# Nanobody variants against an Imm33-like domain-containing protein

Target, an Imm33-like domain-containing protein from Gammaproteobacteria: MTKEQILLCEKYSTEYYGIDFDQKVGIALQTLESEPLHALRHVDEKGTSGWFIWGGEFKDDSEFFQSLCGVHLHKYCPHILKYLALKPGYRIMIDRKGFEDIWFDNELIS

Starting nanobody (numbered sequentially, not by an antibody scheme): QVQLVESGGGLVQPGRSLRLSCAASGYTRSSIAMAWYRQAPGKQRELVASIFGRDYINYADSVKGRFTISRDNGKNTVYLQMNSLKPEDTAVYYCNVYFTDYWGQGTQVTVSS

Co-folded model of the target and the binder:
Amino acid sequence: MTKEQILLCEKYSTEYYGIDFDQKVGIALQTLESEPLHALRHVDEKGTSGWFIWGGEFKDDSEFFQSLCGVHLHKYCPHILKYLALKPGYRIMIDRKGFEDIWFDNELIS
Amino acid sequence: QVQLVESGGGLVQPGRSLRLSCAASGYTRSSIAMAWYRQAPGKQRELVASIFGRDYINYADSVKGRFTISRDNGKNTVYLQMNSLKPEDTAVYYCNVYFTDYWGQGTQVTVSS
């Protein structure tokens, strides 16, 4: 888990920027069976990691995202965990068949 | 320390418009996930609109088509344009760094004949 995060950050030549287990993510729990899985990271603040995670199509629904402490992510979305040490500004699109598209979006942090 | 200051509330007649502003300070000039909540007397605070990423926006069903959340790039200000206001929209409106305990002081919106 931590080893996978380090290797991923090395692959993309970026610093390790983990989340604390007390920090929250925004996550659309009802969507996680749909692919691709998406995530993006805003600048973190005290209490939140800056991560937003969903599967498949984004929907305009005020109940789309739930708050989840990072410590519980392994129960709901274990496949995303290795990516969550990417620093604010990163965006992720993955599936369970090996597709991985990871890029930096400066507009998330500027 | 993040500080949030709401403004733009007031007393208006039904059918009119108001534009709320939330100025955020105390962090680097970065886009952050923001939400507007409202709380009417005797009710729990409810999410009205949220914005994250560049354009990922959520609205409560009761305000869709009437309210628009937007962000001013480079000024750390989030807006809520409220059109076609109804008496049911009467509430204190709060801005919030989404999924945190950082809240503004609120601004009162009263829609009355």
């Amino acid at each position: 888990m931590t080893k996978e995060q380090i290797l991923l950050c090395e692959k993309y030549s970026t610093e390790y920027y983990g989340i604390d287990f007390d920090q929250k993510v925004g996550i659309a729990l009802q969507t996680l069976e749909s692919e691709p899985l998406h995530a993006l990271r805003h600048v973190d603040e005290k209490g939140t990691s800056g991560w937003f995670i969903w599967g498949g199509e984004f929907k305009d629904d005020s109940e789309f995202f739930q708050s989840l402490c990072g410590v519980h992510l392994h129960k709901y979305c274990p496949h995303i965990l290795k990516y969550l040490a990417l620093k604010p500004g990163y965006r992720i699109m993955i599936d369970r068949k090996g597709f991985e598209d990871i890029w930096f979006d400066n507009e998330l942090i500027s | 320390q993040v500080q949030l200051v709401e403004s733009g509330g007031g007393l208006v007649q039904p059918g009119r418009s108001l534009r709320l502003s939330c100025a955020a300070s105390g962090y680097t000039r970065s886009s952050i996930a923001m939400a507007w909540y409202r709380q009417a007397p005797g009710k729990q605070r409810e999410l009205v609109a949220s914005i994250f990423g560049r354009d990922y926006i959520n609205y409560a069903d009761s305000v869709k088509g009437r309210f628009t959340i937007s962000r001013d790039n480079g000024k750390n200000t989030v807006y809520l344009q409220m059109n076609s206001l109804k008496p049911e929209d009467t509430a204190v409106y709060y801005c919030n760094v989404y999924f945190t305990d950082y809240w503004g002081q609120g601004t009162q919106v009263t829609v009355s004949s």

All structures and outcomes described here are computed predictions, plausible but not verified by measurement.

## CDR2 and neighboring CDR1

In the modelled complex, the p.Phe52Ala/p.Gly53Gln/p.Tyr59Lys variant bound less favorably than the starting nanobody, which remained the working design. Binder Phe52 had packed against target Leu40, Phe52, Trp54, Phe58 and Phe65, while the backbones of binder Gly53 and Tyr59 had hydrogen-bonded to target His42 and to Asp60 and Ser62, respectively. The variant could not be placed reliably. Removing a ring from so hydrophobic a patch was a plausible cause, although the mutations were not separated.

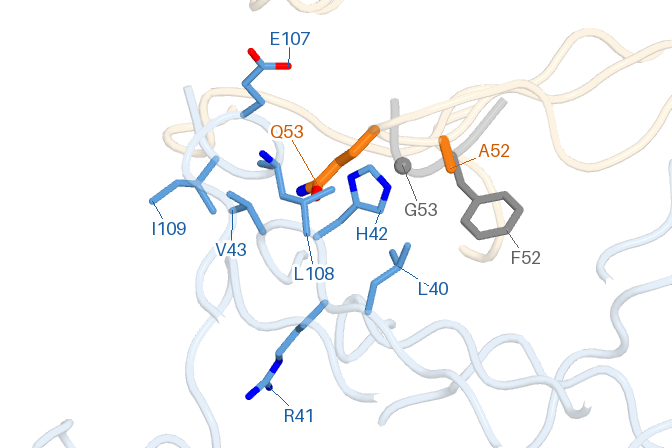
Binder p.Phe52Ala/p.Gly53Gln near target Leu40, His42 and Leu108, overlaid on the earlier pose, with old side chains in gray, new ones in orange and target residues in blue. Only one of the repeated predictions is pictured each time, with dashes for its possible hydrogen bonds; some don't hold up in repeat predictions, and the text doesn't count them.

The reading for p.Ala33Thr was a probable loss in affinity, and it was not kept. Ala33 in CDR1 had rested against target Phe52, and no dependable binding geometry emerged with threonine. A branched, partly polar side chain may have fitted poorly where a methyl group met an aromatic ring.

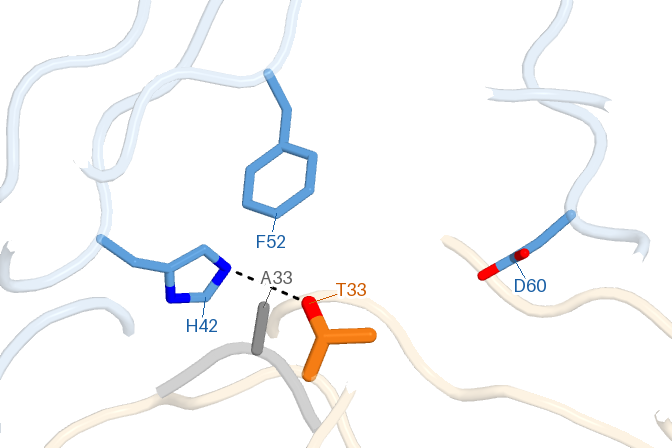
Binder p.Ala33Thr with target His42, Phe52 and Asp60.

## CDR3 and the loops around target His42

All told, p.Thr100Ala was predicted to bind much more strongly, and it became the working design. Thr100 in CDR3 had packed on target Thr48, whereas alanine only grazed target Lys46 and Thr48. Binder Val2 and Arg29 gained packing and a salt bridge, respectively, with target Glu45, which binder Tyr102 released. Binder Ser30 exchanged packing on target Ile109 for a hydrogen bond to the Ser110 backbone. The smaller side chain may have let the whole nanobody settle differently.

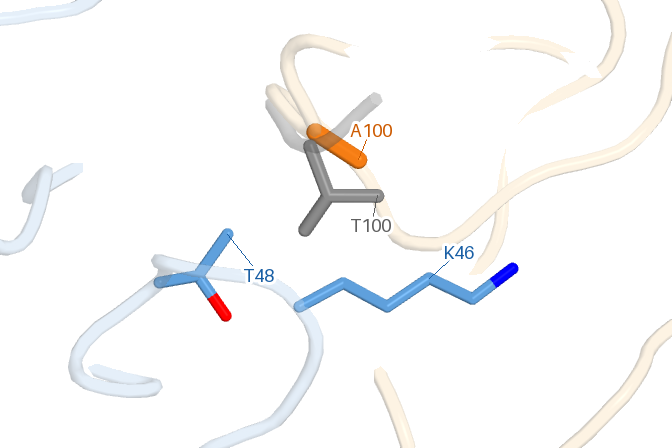
Binder p.Thr100Ala with target Lys46 and Thr48.

Predicted affinity for p.Ile32Pro/p.Gly53Val/p.Asp55Arg was severely compromised, and the variant was discarded. Binder Ile32 had only brushed target His42, Val43 and Glu45, the Gly53 backbone had bonded to target His42, and Asp55 had no consistent partner. The new pose was uncertain. Proline restricts the backbone and valine adds bulk where glycine has none, so either could have distorted its loop.

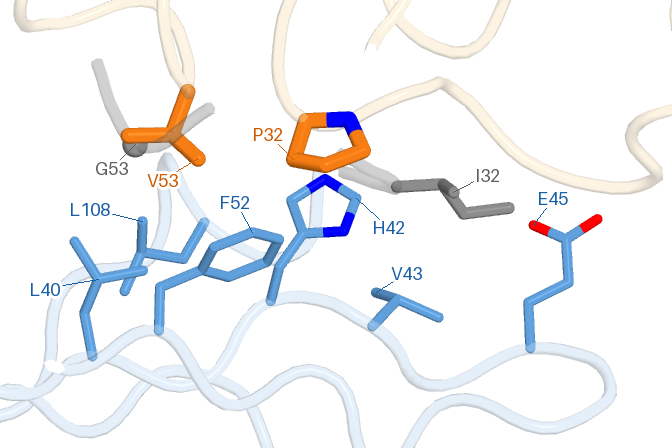
Binder p.Gly53Val/p.Ile32Pro with target Leu40, His42, Val43 and Glu45.

If p.Ser31Leu/p.Tyr56His/p.Asn96Trp were made, binding would probably be greatly weakened, so it was set aside. Binder Ser31 had contacted target His42, Leu108 and Ile109. Binder Tyr56 had packed on target Leu40, Trp54 and Phe58 and hydrogen-bonded to Arg91, and binder Asn96 had bonded to target Lys46. No trustworthy arrangement was found for the variant. Enlarging two small polar residues while shrinking an aromatic one offered several possible causes.

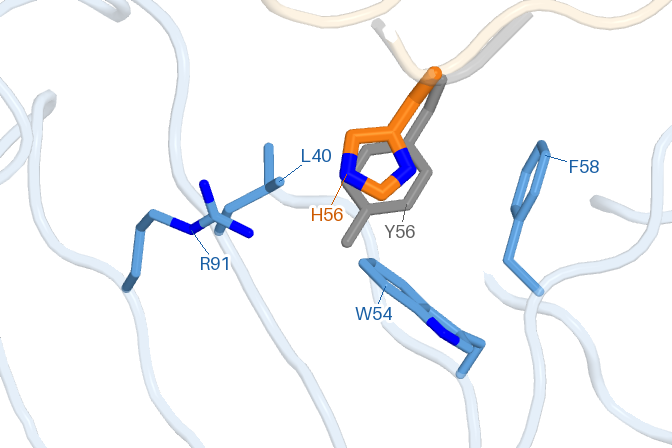
Binder p.Tyr56His, overlaid on the earlier pose, with target Leu40, Trp54, Phe58 and Arg91.

In the modelled complex, p.Ala100Gly bound far less favorably than the working design, and alanine was retained. Its methyl group had made only glancing contact with target Lys46 and Thr48, too little to explain why the glycine variant lacked a well-defined pose. Glycine may have loosened CDR3, with alanine offering a compromise between that flexibility and the bulk of threonine.

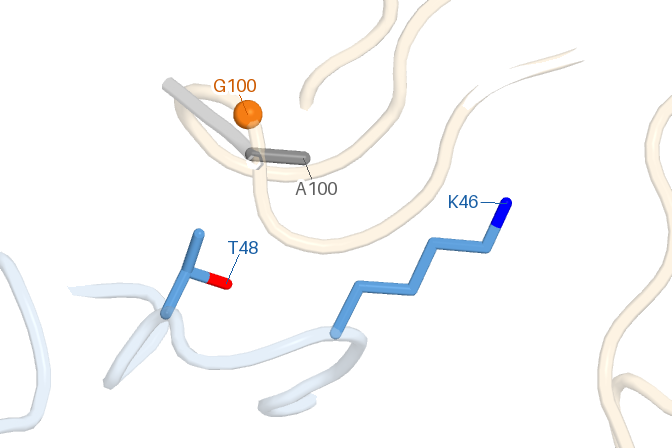
Binder p.Ala100Gly, overlaid on the earlier pose, with target Lys46 and Thr48.

The reading for p.Gly53Glu was a probable large loss in affinity, and it was dropped. Glutamate formed a salt bridge with target Arg91, but the backbone hydrogen bond from this position to target His42 disappeared. Together with the glutamine and valine variants, this suggested that CDR2 needed glycine's compactness or backbone freedom here more than an added charge pair.

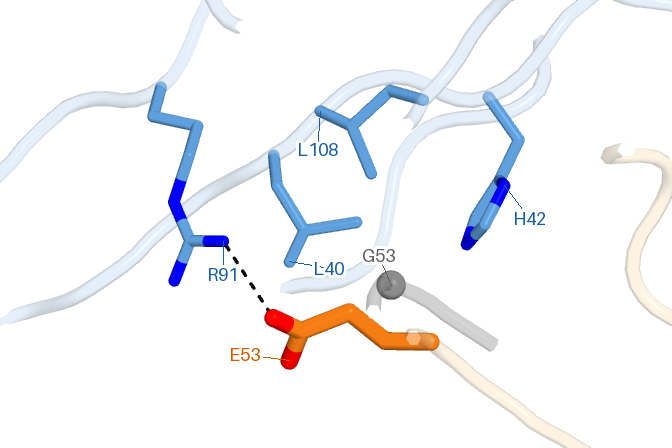
Binder p.Gly53Glu with target Leu40, His42, Arg91 and Leu108.

## The aromatic patch around target Phe52

All told, p.Tyr98His was expected to bind more strongly, and it was carried forward. Like tyrosine, histidine packed on target Phe52. Binder Ala100 and Asp101 gained packing on target Lys46, and Asp101 also formed a backbone hydrogen bond with it. The salt bridge from binder Arg29 to target Glu45 was lost, as was the bond from binder Tyr56 to target Arg91. The benefit may have come from a shift of CDR3 toward that lysine.

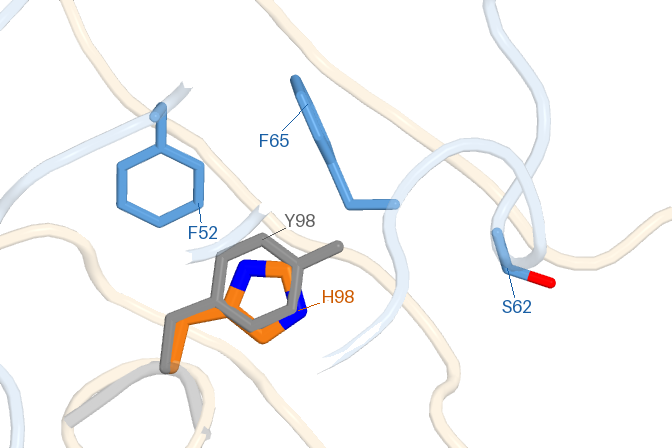
Binder p.Tyr98His with target Phe52, Ser62 and Phe65.

Predicted affinity for p.Phe52Tyr/p.His98Tyr/p.Ala100Arg was heavily compromised, leaving the working design unchanged. Binder Phe52 had occupied the aromatic patch, His98 had touched target Phe52, and Ala100 had packed on target Lys46. The variant's position on the target was unresolved. Since Tyr98 had been accommodated earlier, the likelier causes were a hydroxyl entering the hydrophobic patch and a long, positive side chain placed beside a lysine.

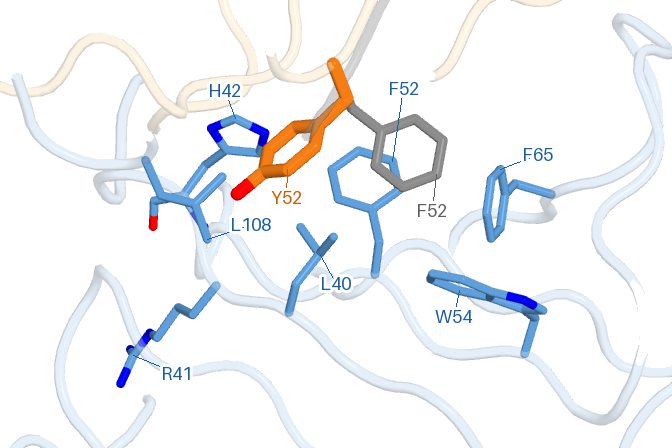
Binder p.Phe52Tyr, overlaid on the earlier pose, with target Leu40, His42, Phe52, Trp54 and Phe65.

If p.Tyr56Arg/p.Ile57Leu/p.Val97Gly were made, binding would probably be much poorer, and it was not pursued. Binder Tyr56 had covered target Leu40, Trp54 and Phe58, Ile57 had skimmed target Phe58 and Asp60, and Val97 had packed on target Glu45. No credible pose remained. Arginine would have brought positive charge onto a hydrophobic surface near target Arg91, and glycine could have destabilized the base of CDR3.

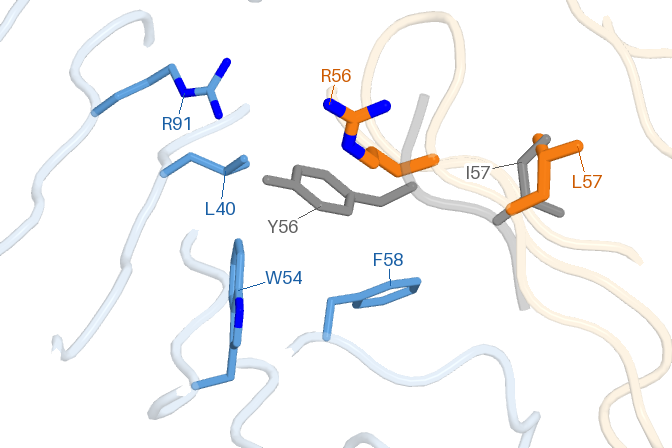
Binder p.Tyr56Arg/p.Ile57Leu, overlaid on the earlier pose, with target Leu40, Trp54, Phe58 and Arg91.

In the modelled complex, p.Ile57Thr/p.His98Tyr/p.Phe99Leu bound more favorably and became the working design. Binder Thr57 stayed as marginal to the interface as isoleucine had been. Leu99 kept target Phe52 and Ser67 but gave up Gly26, Phe65 and Gln66, while the restored Tyr98 now reached target Phe65 as well as Phe52. Binder Ile32 gained packing on target Glu45, and binder Val97 replaced Asp101 and Tyr102 against target Lys46. The smaller leucine may have made room for tyrosine, although its effect could not be separated from that of Thr57.

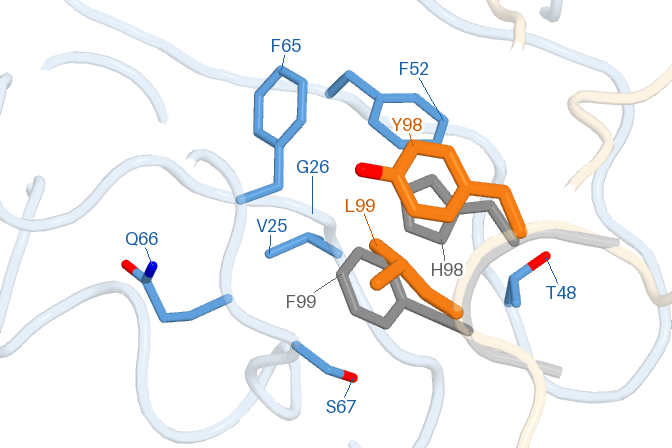
Binder p.Phe99Leu/p.His98Tyr with target Gly26, Phe52, Phe65, Gln66 and Ser67.

The reading for p.Ser30Phe/p.Ala33Ile/p.Phe52Met was a probable steep fall in affinity, and it was rejected. Binder Ser30 had hydrogen-bonded to target His42 and the backbones of Glu107 and Ser110, Ala33 had packed on target His42 and Phe52, and binder Phe52 had filled the aromatic patch. The variant could not be positioned with certainty. Larger residues may have crowded CDR1, as suspected for Thr33, and methionine lacked a flat ring to lay against the patch.

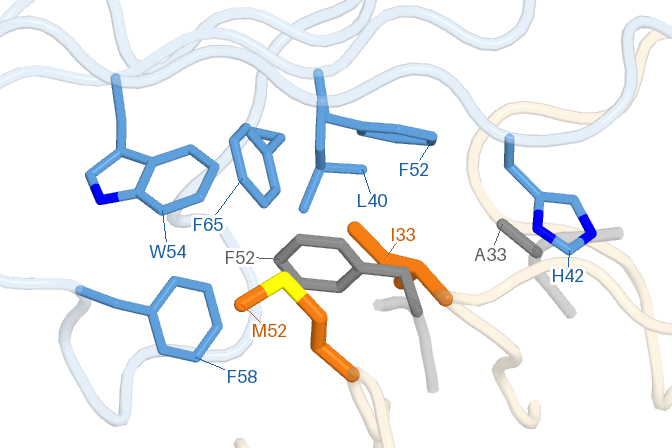
Binder p.Phe52Met/p.Ala33Ile with target Leu40, His42, Phe52, Trp54, Phe58 and Phe65.

All told, p.Phe52Tyr/p.Leu99Phe/p.Ala100Ser was predicted to bind much more weakly and was not adopted. Binder Tyr52 kept target Phe52, Phe58 and Phe65 but lost Leu40 and Trp54. Phe99 regained its former contacts, and Ser100 packed on target Thr48 instead of Lys46. Binder Val2 released target Glu45 to Tyr102, and binder Ser30 lost its bond to target Ser110. Despite new backbone bonds from binder Ser31 and Asp101, the interface had partly returned to its arrangement with Thr100, suggesting that a hydroxyl-bearing residue at position 100 was unhelpful.

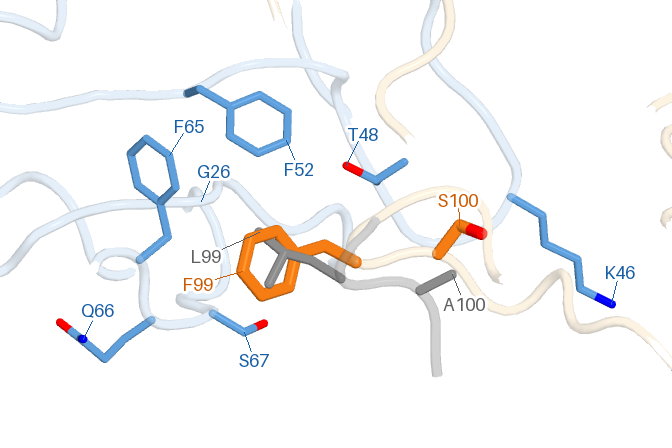
Binder p.Leu99Phe/p.Ala100Ser with target Lys46, Thr48, Phe52, Phe65 and Ser67.

Predicted affinity for p.Phe52Tyr/p.Thr57Ile/p.Leu99Phe was sharply reduced, so the working design stood. Binder Tyr52 gained target His42 but again lost Trp54, Ile57 remained peripheral, Phe99 recovered its wider footprint, and binder Tyr56 bonded to target Arg91 again. These added contacts evidently did not compensate. Because the mutations at 57 and 99 undid an earlier gain, the loss could not be assigned wholly to Tyr52.

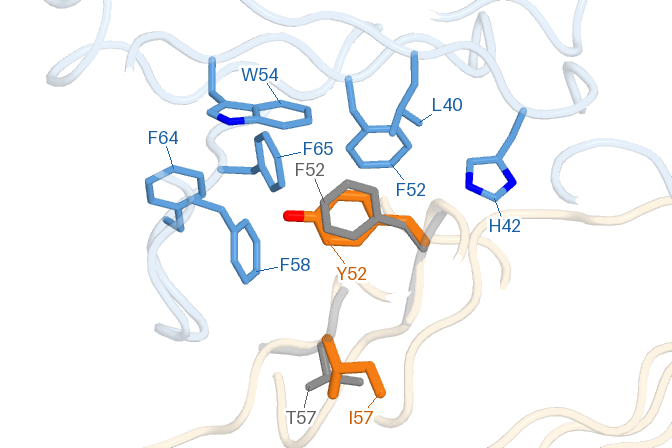
Binder p.Phe52Tyr/p.Thr57Ile with target Leu40, His42, Phe52, Trp54, Phe58 and Phe65.

## The polar rim of the interface

If p.Ser30Gln/p.Arg54Lys/p.Leu99Val were made, binding would probably be greatly impaired, and it was passed over. Binder Gln30 lost the hydrogen bonds of serine and lay only loosely near target Val43, Ile109 and Ser110. Lys54 kept the salt bridge to target Glu107 but not that to Asp105, although it escaped the like charge of target Arg91. Val99 traded target Phe52 for Thr48 while keeping Ser67. Each mutation removed an interaction, so all may have contributed.

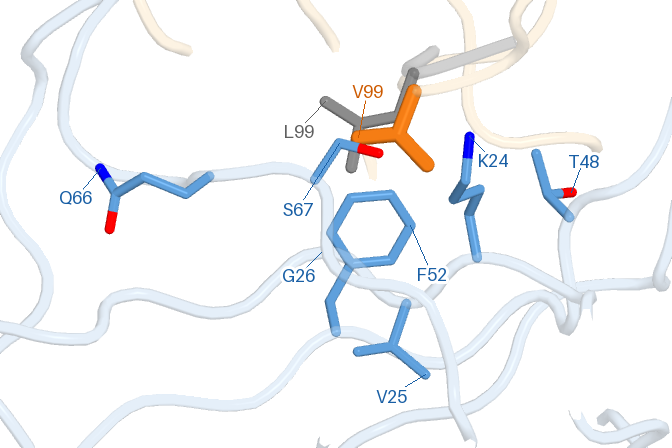
Binder p.Leu99Val with target Thr48, Phe52 and Ser67.

In the modelled complex, p.Ser30Asn/p.Ser31Asp/p.Val97Ala bound far less favorably and was not retained. Binder Asn30 merely packed on target Ser110, without the hydrogen bonds of serine. Asp31 exchanged a backbone pairing with target Val43 and packing on Ile109 for a backbone bond to His42. Ala97 kept target Glu45 but lost Lys46. Binder Val2 also lost its hydrogen bond to target Glu45, and binder Tyr98 left target Phe65. The two serines may have been small enough to hold CDR1 close to the target backbone.

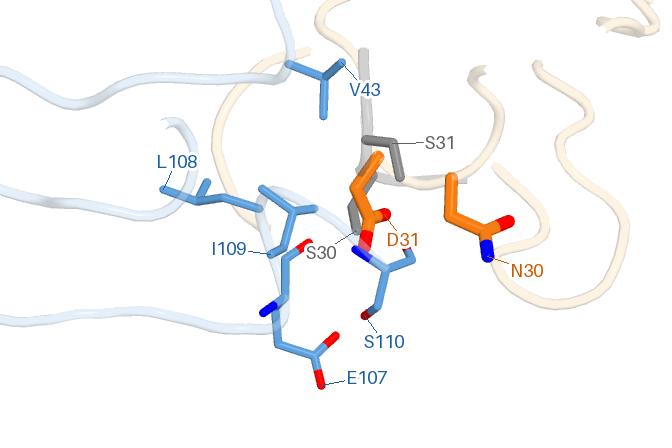
Binder p.Ser31Asp/p.Ser30Asn with target Val43, Glu107, Ile109 and Ser110.

The reading for p.Asp101Phe was a probable large drop in affinity, and aspartate was kept. Asp101 in CDR3 had formed a salt bridge with target Lys24, whereas phenylalanine only packed against that residue. Nonpolar contact with the lysine was apparently a poor substitute for pairing with its charge.

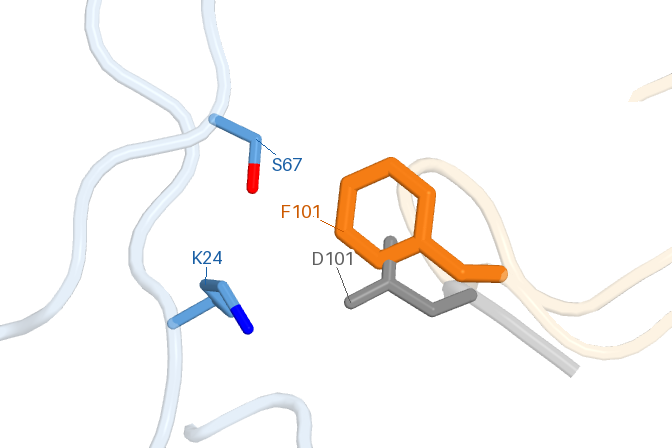
Binder p.Asp101Phe with target Lys24 and Ser67.

All told, p.Ser31His was predicted to bind more weakly, and serine was kept. Histidine hydrogen-bonded to target His42 and the Glu107 backbone and packed on Leu108, but gave up the contacts of serine with target Val43 and Ile109. Binder Ser30 lost its bond to target Ser110, and binder Ile32 left target Glu45. The larger residue seemed to gain its own contacts by displacing its neighbors.

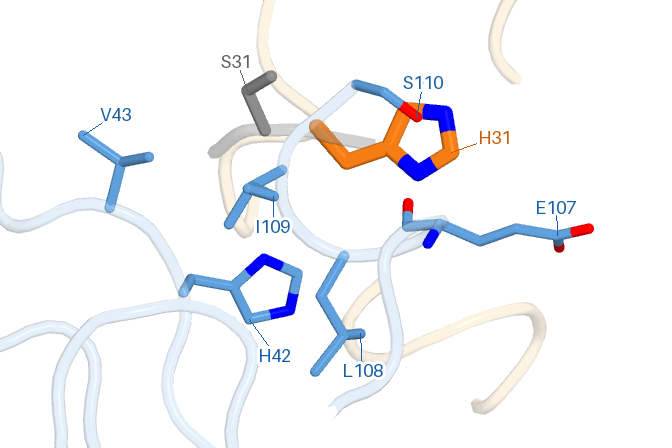
Binder p.Ser31His with target His42, Val43, Glu107, Leu108 and Ile109.

## What the target wants from a binder

The best design overall carried p.Ile57Thr/p.Phe99Leu/p.Thr100Ala. It had a confidently modelled interface and was predicted to bind far better than the starting nanobody.

Its sequence was: QVQLVESGGGLVQPGRSLRLSCAASGYTRSSIAMAWYRQAPGKQRELVASIFGRDYTNYADSVKGRFTISRDNGKNTVYLQMNSLKPEDTAVYYCNVYLADYWGQGTQVTVSS

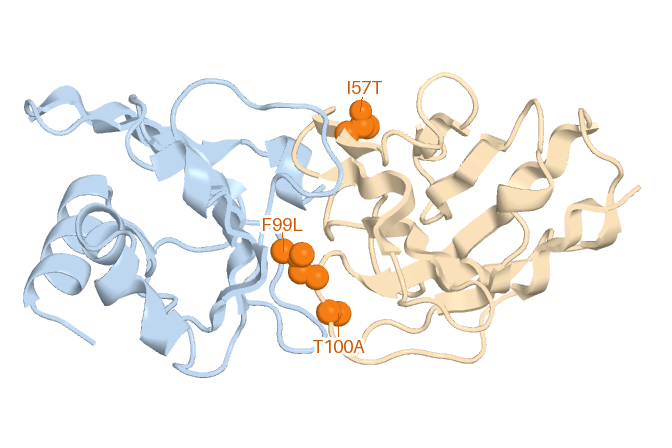
The final complex, with the target in pale blue, the binder in pale orange and side chains that differ from the start as orange spheres.

The predictions favored covering the hydrophobic patch of target Leu40, Phe52, Trp54, Phe58 and Phe65 with binder Phe52 and Tyr56, supported by a ring at 98 and leucine at 99. Every variant replacing binder Phe52 or Tyr56 fared worse, though always alongside other mutations. Position 98 accepted tyrosine or histidine, depending on context.

Around this patch, the predictions favored small binder residues: Ser30 and Ser31 against target His42, Val43 and the Glu107 to Ser110 segment, Ala33 and Gly53 beside target His42, and Ala100 beside target Lys46. At the rim, binder Asp101 paired with target Lys24, and binder Arg54 with target Asp105 and Glu107. Binder Val97 packed on target Glu45 and Lys46, while binder Asn58, Tyr59 and Lys64 held the target loop from Lys59 to Ser62 through hydrogen bonds.

The predictions disfavored added bulk at the small positions, glycine or threonine at 100, and a hydrophobic ring in place of Asp101. A new salt bridge or wider packing was not expected to strengthen binding when it cost the close fit of the loops.